The target is an ArsR family transcriptional regulator from Actinomycetota, or possibly one domain of it.

Target sequence: MMDRDPLSPETEALWRKLWELWQDNDEDDVILDSSRIEEIEDEIPELEGKVRTALAYLQRARYIQYRTGVGEEGLEPIVYDVYEPR

Starting binder sequence: MSKLERIIMIAKRLLKEIGSNYPPKEQLANLKKYTQIVYEIALAMLEKEFANESDEELYEAQAALEEALSEAYKEKKKELEKKVEEEEKKAQ

The predicted pose of the binder on its target:
Amino acid sequence: MMDRDPLSPETEALWRKLWELWQDNDEDDVILDSSRIEEIEDEIPELEGKVRTALAYLQRARYIQYRTGVGEEGLEPIVYDVYEPR
Amino acid sequence: MSKLERIIMIAKRLLKEIGSNYPPKEQLANLKKYTQIVYEIALAMLEKEFANESDEELYEAQAALEEALSEAYKEKKKELEKKVEEEEKKAQ
Repeated sequence: MMDRDPLSPETEALWRKLWELWQDNDEDDVILDSSRIEEIEDEIPELEGKVRTALAYLQRARYIQYRTGVGEEGLEPIVYDVYEPR
Repeated sequence: MSKLERIIMIAKRLLKEIGSNYPPKEQLANLKKYTQIVYEIALAMLEKEFANESDEELYEAQAALEEALSEAYKEKKKELEKKVEEEEKKAQ
């Protein structure tokens, strides 16, 4: 079993937020449109302008899986799996 | 011109040209599909060009590509909506 790379505090906060959103959605896909990204940036100010980069890192580090879809406002991440935080 | 700027330019050109032989209404109906195809092509190029860069450089480039293509998508959507509206006026 491979260990996962440690996360910065702000990236860990994003991971935990995504878990919460995914659970609130009964594990249905979480669409990160612009308003949801703004909400995340308001809650985690250290991620202002960096949410997309942090998502890519979380996926590479195997904390989440997401795909990029196209919504009404452009490309939007769609998170469909989240590793459970301890 | 950086390699990221070149990839973004190619993606924008592809989005401009994809489906252009169809009427505006059909282009608009397929615009999300076209944008997805262009994104996947551009992402594949990005991953190749950044294969020897740090992971953080790749992630930042990917985020920039997504933002740029989102703006291009919104611009083309507005353009197509205007063309569809103009065609509907001519048909009245």

All structures and effects on binding described here are computed rather than measured, and they may be mistaken.

The first step is Y39M, in the binder's second helix, where the tyrosine rests against T68 and L75 on the target's strands. The modelled interface deteriorates sharply, to the point that the binder can no longer be placed with confidence. That leaves no new contacts to interpret, but a flexible methionine is probably a poor substitute for a broad, rigid ring here. The starting design remains the reference, the best design so far and the one on which the next mutation is made.

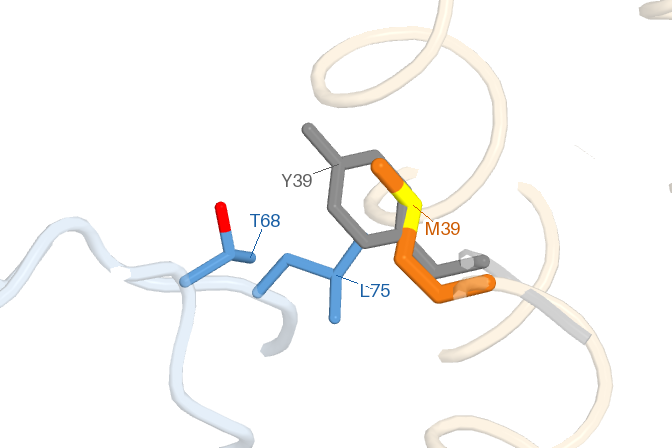
Y39M beside target T68 and L75, with the old side chain in gray, the new one in orange and the target's residues in blue. Dashes in these pictures mark polar contacts in a single prediction; the discussion ignores those that don't recur across predictions.

The next step pairs Q36E in the second helix with Q62V in the third. Q36 hydrogen-bonds to the backbone of target T68 and lies against target V70, while Q62 hydrogen-bonds to target Y66. With both mutations the modelled interface deteriorates, and neither is kept. E36 still touches V70 but loses the backbone bond, and V62 makes no lasting contact. Binder K32 and Y73 also let go of target G71, and Y73 of target E73. Neither glutamate nor valine can donate a hydrogen bond as a glutamine amide does, which may explain the loss, though the two effects cannot be separated.

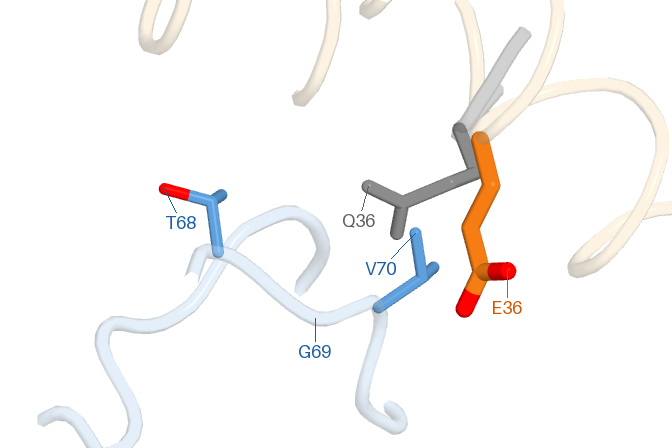
Q36E with target T68, G69 and V70.

Y59H changes a third-helix tyrosine that lies across T53, A56, Y57 and R60 on a target helix. Here the modelled interface deteriorates, so the tyrosine stays. Histidine keeps A56 and R60, and even hydrogen-bonds to the arginine, but no longer reaches T53 or Y57. The smaller, more polar ring presumably covers this patch less well, and the new bond does not make up for it.

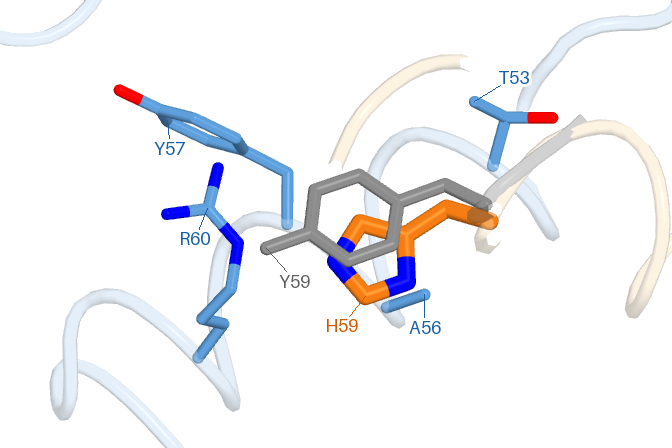
Y59H with target T53, A56, Y57 and R60.

Farther along the third helix, L69I replaces a leucine that touches target L75. The modelled interface is essentially unchanged, and the reference keeps its leucine. Isoleucine meets L75 too, suggesting that this nonpolar contact tolerates a shift in where the side chain branches.

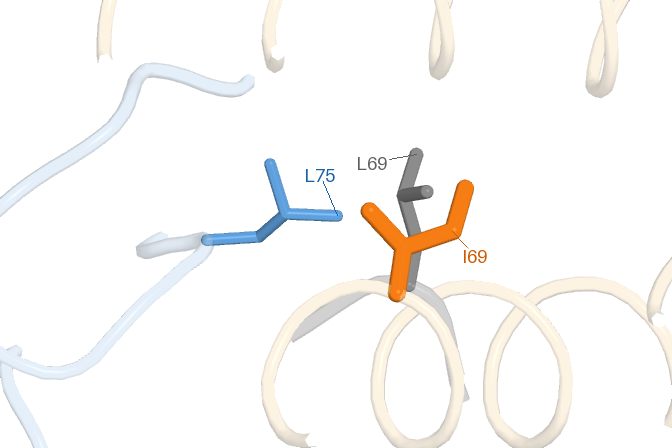
L69I next to target L75.

D55E lengthens the binder aspartate that forms a salt bridge with target R60. The result is a deterioration of the modelled interface, and the mutation is dropped. Glutamate retains the bridge and adds some packing against R60, so the contacts do not account for the outcome. One possibility is that the longer chain gives up more freedom to make the same ion pair.

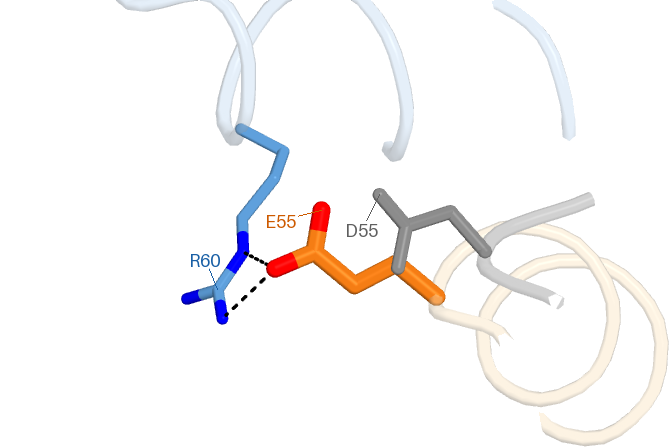
D55E next to target R60.

K74R and K78A come together, toward the far end of the third helix. Binder K74 lies against E73 in a target loop, whereas K78 has no persistent contact with the target. The modelled interface improves, and the double mutant becomes the reference. R74 keeps the packing and adds a hydrogen bond to the E73 backbone, while A78 stays clear of the target. Arginine's guanidinium group is a versatile donor and suits an acidic loop, which makes it a plausible cause, but neither mutation is tested alone.

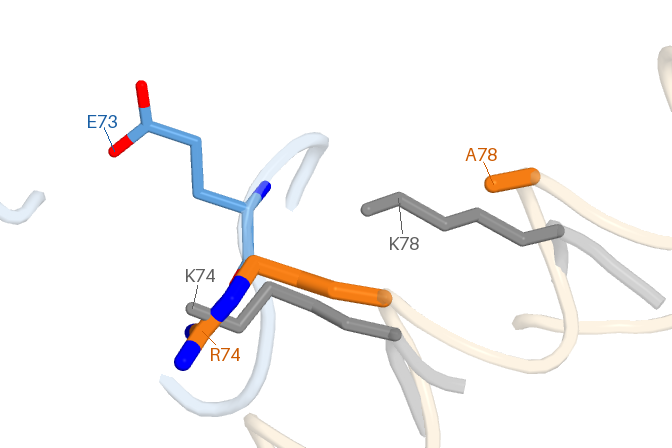
K74R and K78A, shown with target E73.

Next is E67M, at a third-helix glutamate that only grazes target R52. This step improves the modelled interface and is carried forward. The methionine also just brushes R52, so the contacts offer no clear explanation. It may be that an uncharged, pliable chain sits more comfortably at the rim, near the aliphatic stem of the arginine.

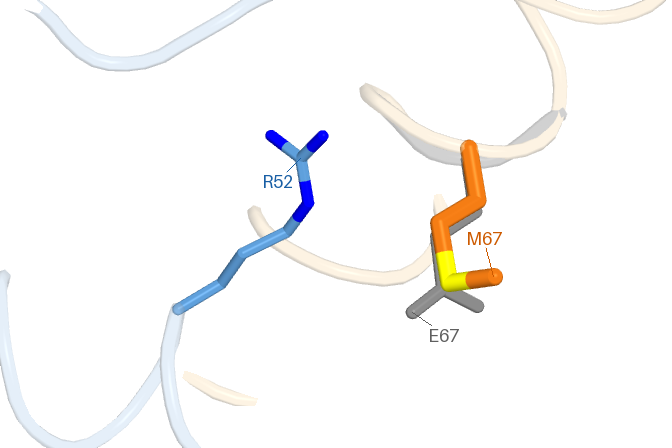
E67M near target R52.

Y39F removes only the hydroxyl from the binder tyrosine lying on target T68 and L75. The modelled interface deteriorates, and Y39 is retained. Phenylalanine touches the same residues, and the tyrosine has no evident hydrogen bond to the target, so the cause is unclear. Set beside the much larger loss with methionine, the result suggests that the ring does much of the work and the hydroxyl adds something further.

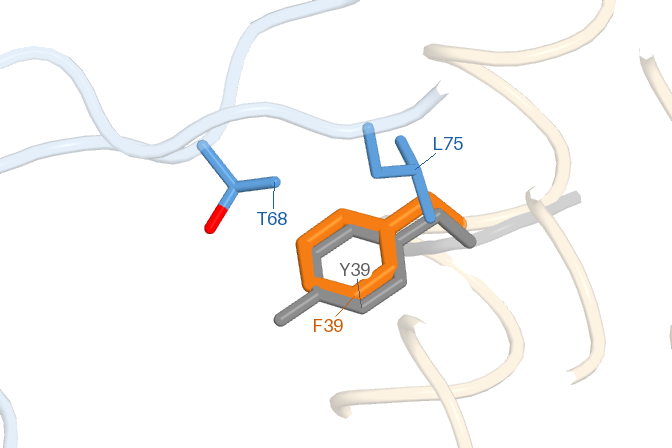
Y39F against target T68 and L75.

The following step combines Y59W with E66Y. Binder Y59 covers target T53, A56, Y57 and R60, and binder E66 forms a salt bridge with R52, hydrogen-bonds to T68 and touches L75. Together the mutations make the modelled interface deteriorate, leaving the reference as it is. Tryptophan covers the same residues as the tyrosine did. The new tyrosine at 66 spreads over target R52, L75, E76 and P77 and bonds to the backbone of L75 and E76, but the salt bridge and the T68 bond are gone. Binder Q36 also slips off target V70, and binder A63 off R52. Lost charge pairing or crowding by larger rings could be responsible, and neither mutation can be singled out.

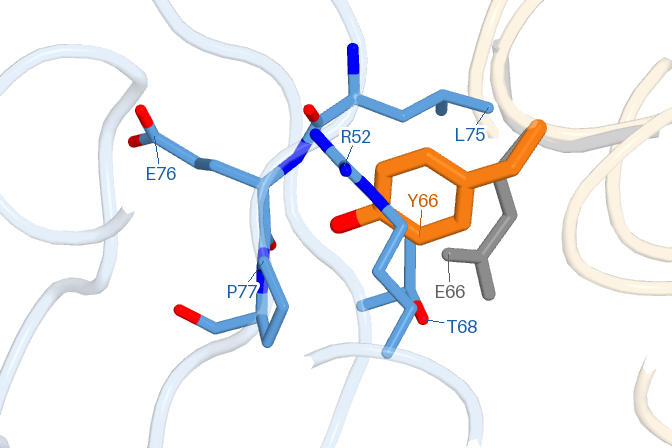
E66Y with target R52, T68, L75, E76 and P77.

Y59F takes the hydroxyl off the binder ring that spans target T53, A56, Y57 and R60. Now the modelled interface improves, and this design takes over as the reference. Phenylalanine gives up T53 but stays on A56, Y57 and R60. The backbone of binder E56 gains a hydrogen bond to target Y57, while binder E66 loses its bond to T68. A plain aromatic ring probably matches the nonpolar faces of this patch and lets the helices settle together a little differently.

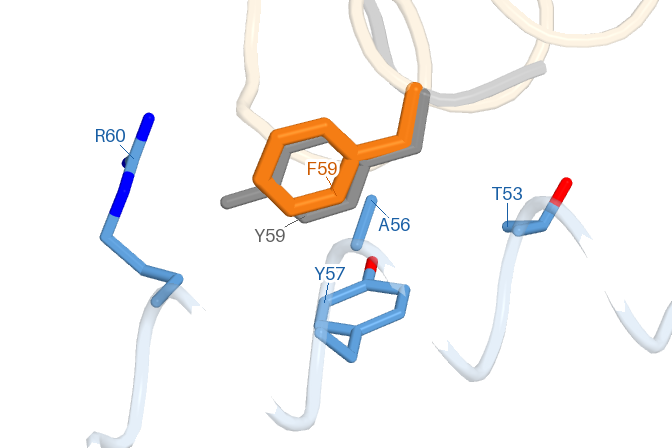
Y59F with target T53, A56, Y57 and R60.

L58I and F59R then alter neighbouring binder residues. L58 scarcely reaches target R60, and F59 sits on A56, Y57 and R60. A large deterioration of the modelled interface follows, and both are discarded. I58 remains marginal. R59 touches the same residues as the phenylalanine but brings its positive charge close to that of R60. Binder E66 regains its bond to T68, while binder E56 loses its bond to Y57 and binder S70 its packing on target G74. Repulsion is a likely contributor, although the part played by L58I is not isolated.

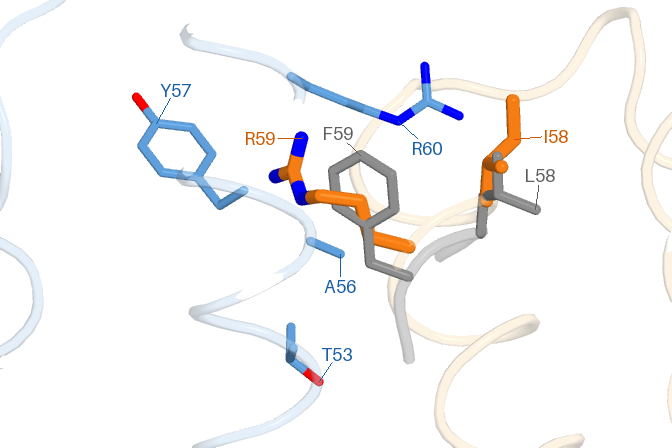
F59R and L58I with target T53, A56, Y57 and R60.

Another step joins F59I to E66A, replacing the ring on target A56, Y57 and R60 and the glutamate that pairs with R52 and touches L75. The modelled interface deteriorates markedly, so the reference stands. Isoleucine contacts T53, A56 and Y57 but misses R60, and alanine is almost out of reach of R52 and L75. Binder A63 and M67 come away from R52, and the bond from binder E56 to Y57 disappears. New packing of binder K32 on target E72 and of binder D55 on R60 does not compensate. Losing either the ring or the salt bridge could be costly.

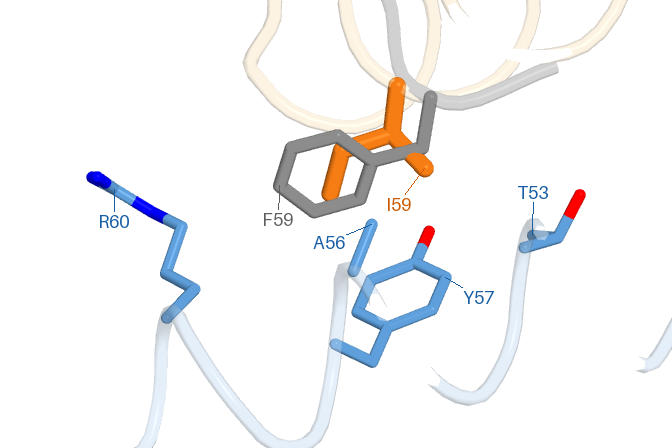
F59I, from the step that includes E66A, with target T53, A56, Y57 and R60.

F59I is then made alone, exchanging the ring on target A56, Y57 and R60 while binder E66 stays in place. Again the modelled interface deteriorates severely, and the mutation is left behind. As before, isoleucine trades R60 for T53, binder E56 loses its bond, and binder A63 and M67 leave R52, even though E66 now bonds to T68. F59I is therefore enough for a large loss, and the previous step says little about E66A. A short, branched chain apparently cannot stand in for a flat ring.

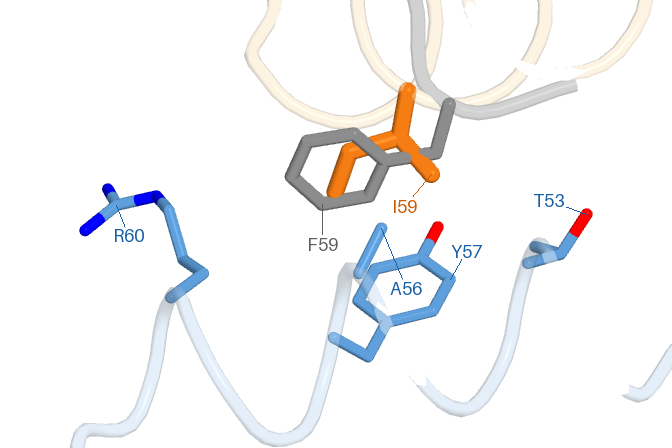
F59I alone, with target T53, A56, Y57 and R60.

Y73F concerns the third-helix tyrosine that nestles against target V70, E73 and G74 and hydrogen-bonds to the backbone of G71. The modelled interface holds about level, and the reference keeps Y73. Phenylalanine preserves the ring's packing without the hydrogen bond, and binder S70 loses touch with G74. The hydroxyl thus seems dispensable here, in contrast to that of binder Y39.

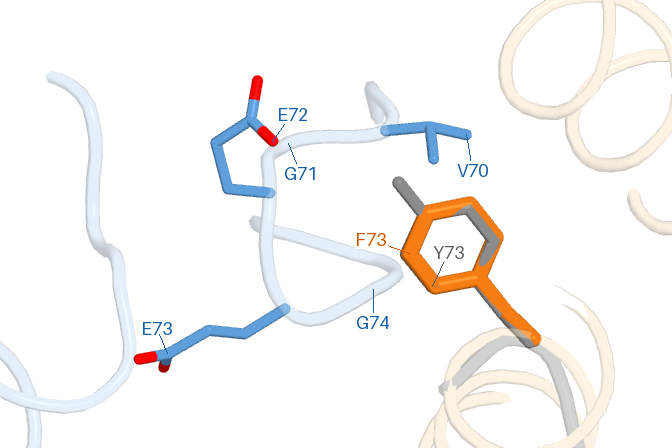
Y73F with target V70, G71, E72, E73 and G74.

F59M puts an unbranched chain in place of the binder ring on target A56, Y57 and R60. The modelled interface deteriorates greatly, and F59 stays. Methionine reaches A56 and Y57 but not R60. Binder K32 gains packing on E72 and binder E66 a bond to T68, but the E56 bond to Y57 and the S70 contact with G74 are lost. As with isoleucine, being hydrophobic seems insufficient, perhaps because an aromatic face can also lie against the arginine.

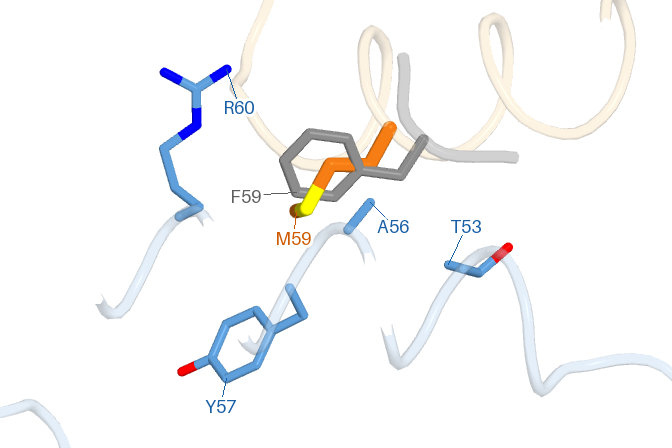
F59M with target T53, A56, Y57 and R60.

F59N offers a small amide to the same patch of target A56, Y57 and R60. The modelled interface deteriorates, though less than with isoleucine or methionine, and the reference is unchanged. Asparagine touches all of these residues and hydrogen-bonds to R60. Binder L58 now packs on R60, and binder Q62 bonds to both R60 and target Y66, but binder D55 loses its salt bridge and binder E56 its bond to Y57. The polar network may partly offset the missing ring without matching it.

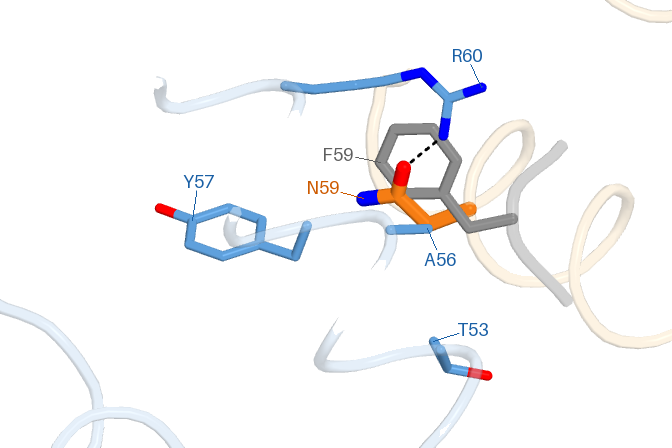
F59N with target T53, A56, Y57 and R60.

S70Y enlarges a third-helix serine that sits against target G74 and hydrogen-bonds to the backbone of L75. The modelled interface deteriorates steeply, and the serine is retained. Tyrosine touches target V70, E73, G74 and L75 and bonds to the backbone of E72 instead. Meanwhile binder K32 leaves G71, and binder Q36 loses both its T68 bond and its packing on V70. The ring probably needs more room than the site allows and pushes this part of the target away from the binder's second helix.

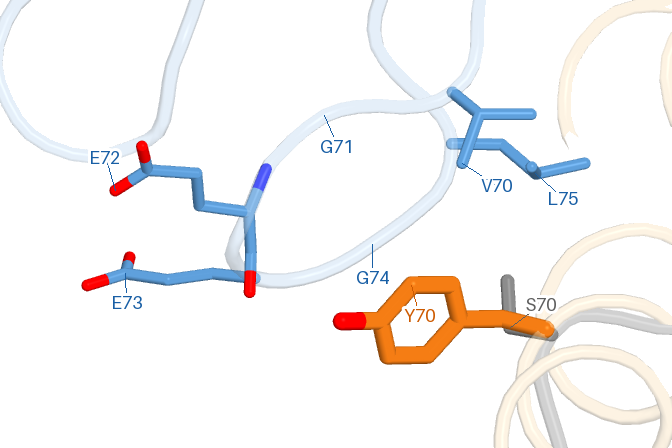
S70Y with target V70, G71, E72, E73, G74 and L75, with the old binder laid onto the new pose.

The best design overall is the reference established by Y59F, which also carries E67M, K74R and K78A. Its modelled interface is greatly improved over the start and is predicted with confidence.

Final binder sequence: MSKLERIIMIAKRLLKEIGSNYPPKEQLANLKKYTQIVYEIALAMLEKEFANESDEELFEAQAALEMALSEAYREKKAELEKKVEEEEKKAQ

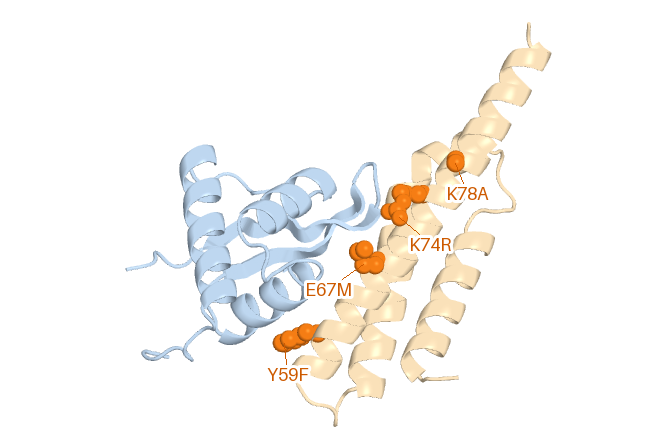
The whole final complex, with the target in pale blue, the binder in pale orange and the side chains that differ from the start as orange spheres.

On the target's helix, the predictions favor an aromatic ring at binder position 59 lying across A56, Y57 and R60, with phenylalanine the best of those tried. Aliphatic or small polar side chains do less well there, and a positive charge beside R60 looks best avoided. The target's arginines are met by acids, D55 for R60 and E66 for R52, with aspartate preferred to glutamate at 55. Methionine is favored over glutamate at 67, and in the final model it joins A63 against R52.

Along the target's strands and loop, the predictions favor tyrosine at binder position 39, against T68 and L75, and a small residue such as serine at 70, where a bulky ring is heavily penalized. Q36 and Q62 are best left in place, although they were only changed together. Binder position 69 accepts leucine or isoleucine, and 73 accepts tyrosine or phenylalanine. Basic side chains face the acidic loop, with K32 and K77 pairing with target E72, and R74, introduced together with A78, holding target E73. Throughout, the models reward side chains that fit while preserving their neighbours' contacts, and extra contacts from a larger residue are no guarantee of a better interface.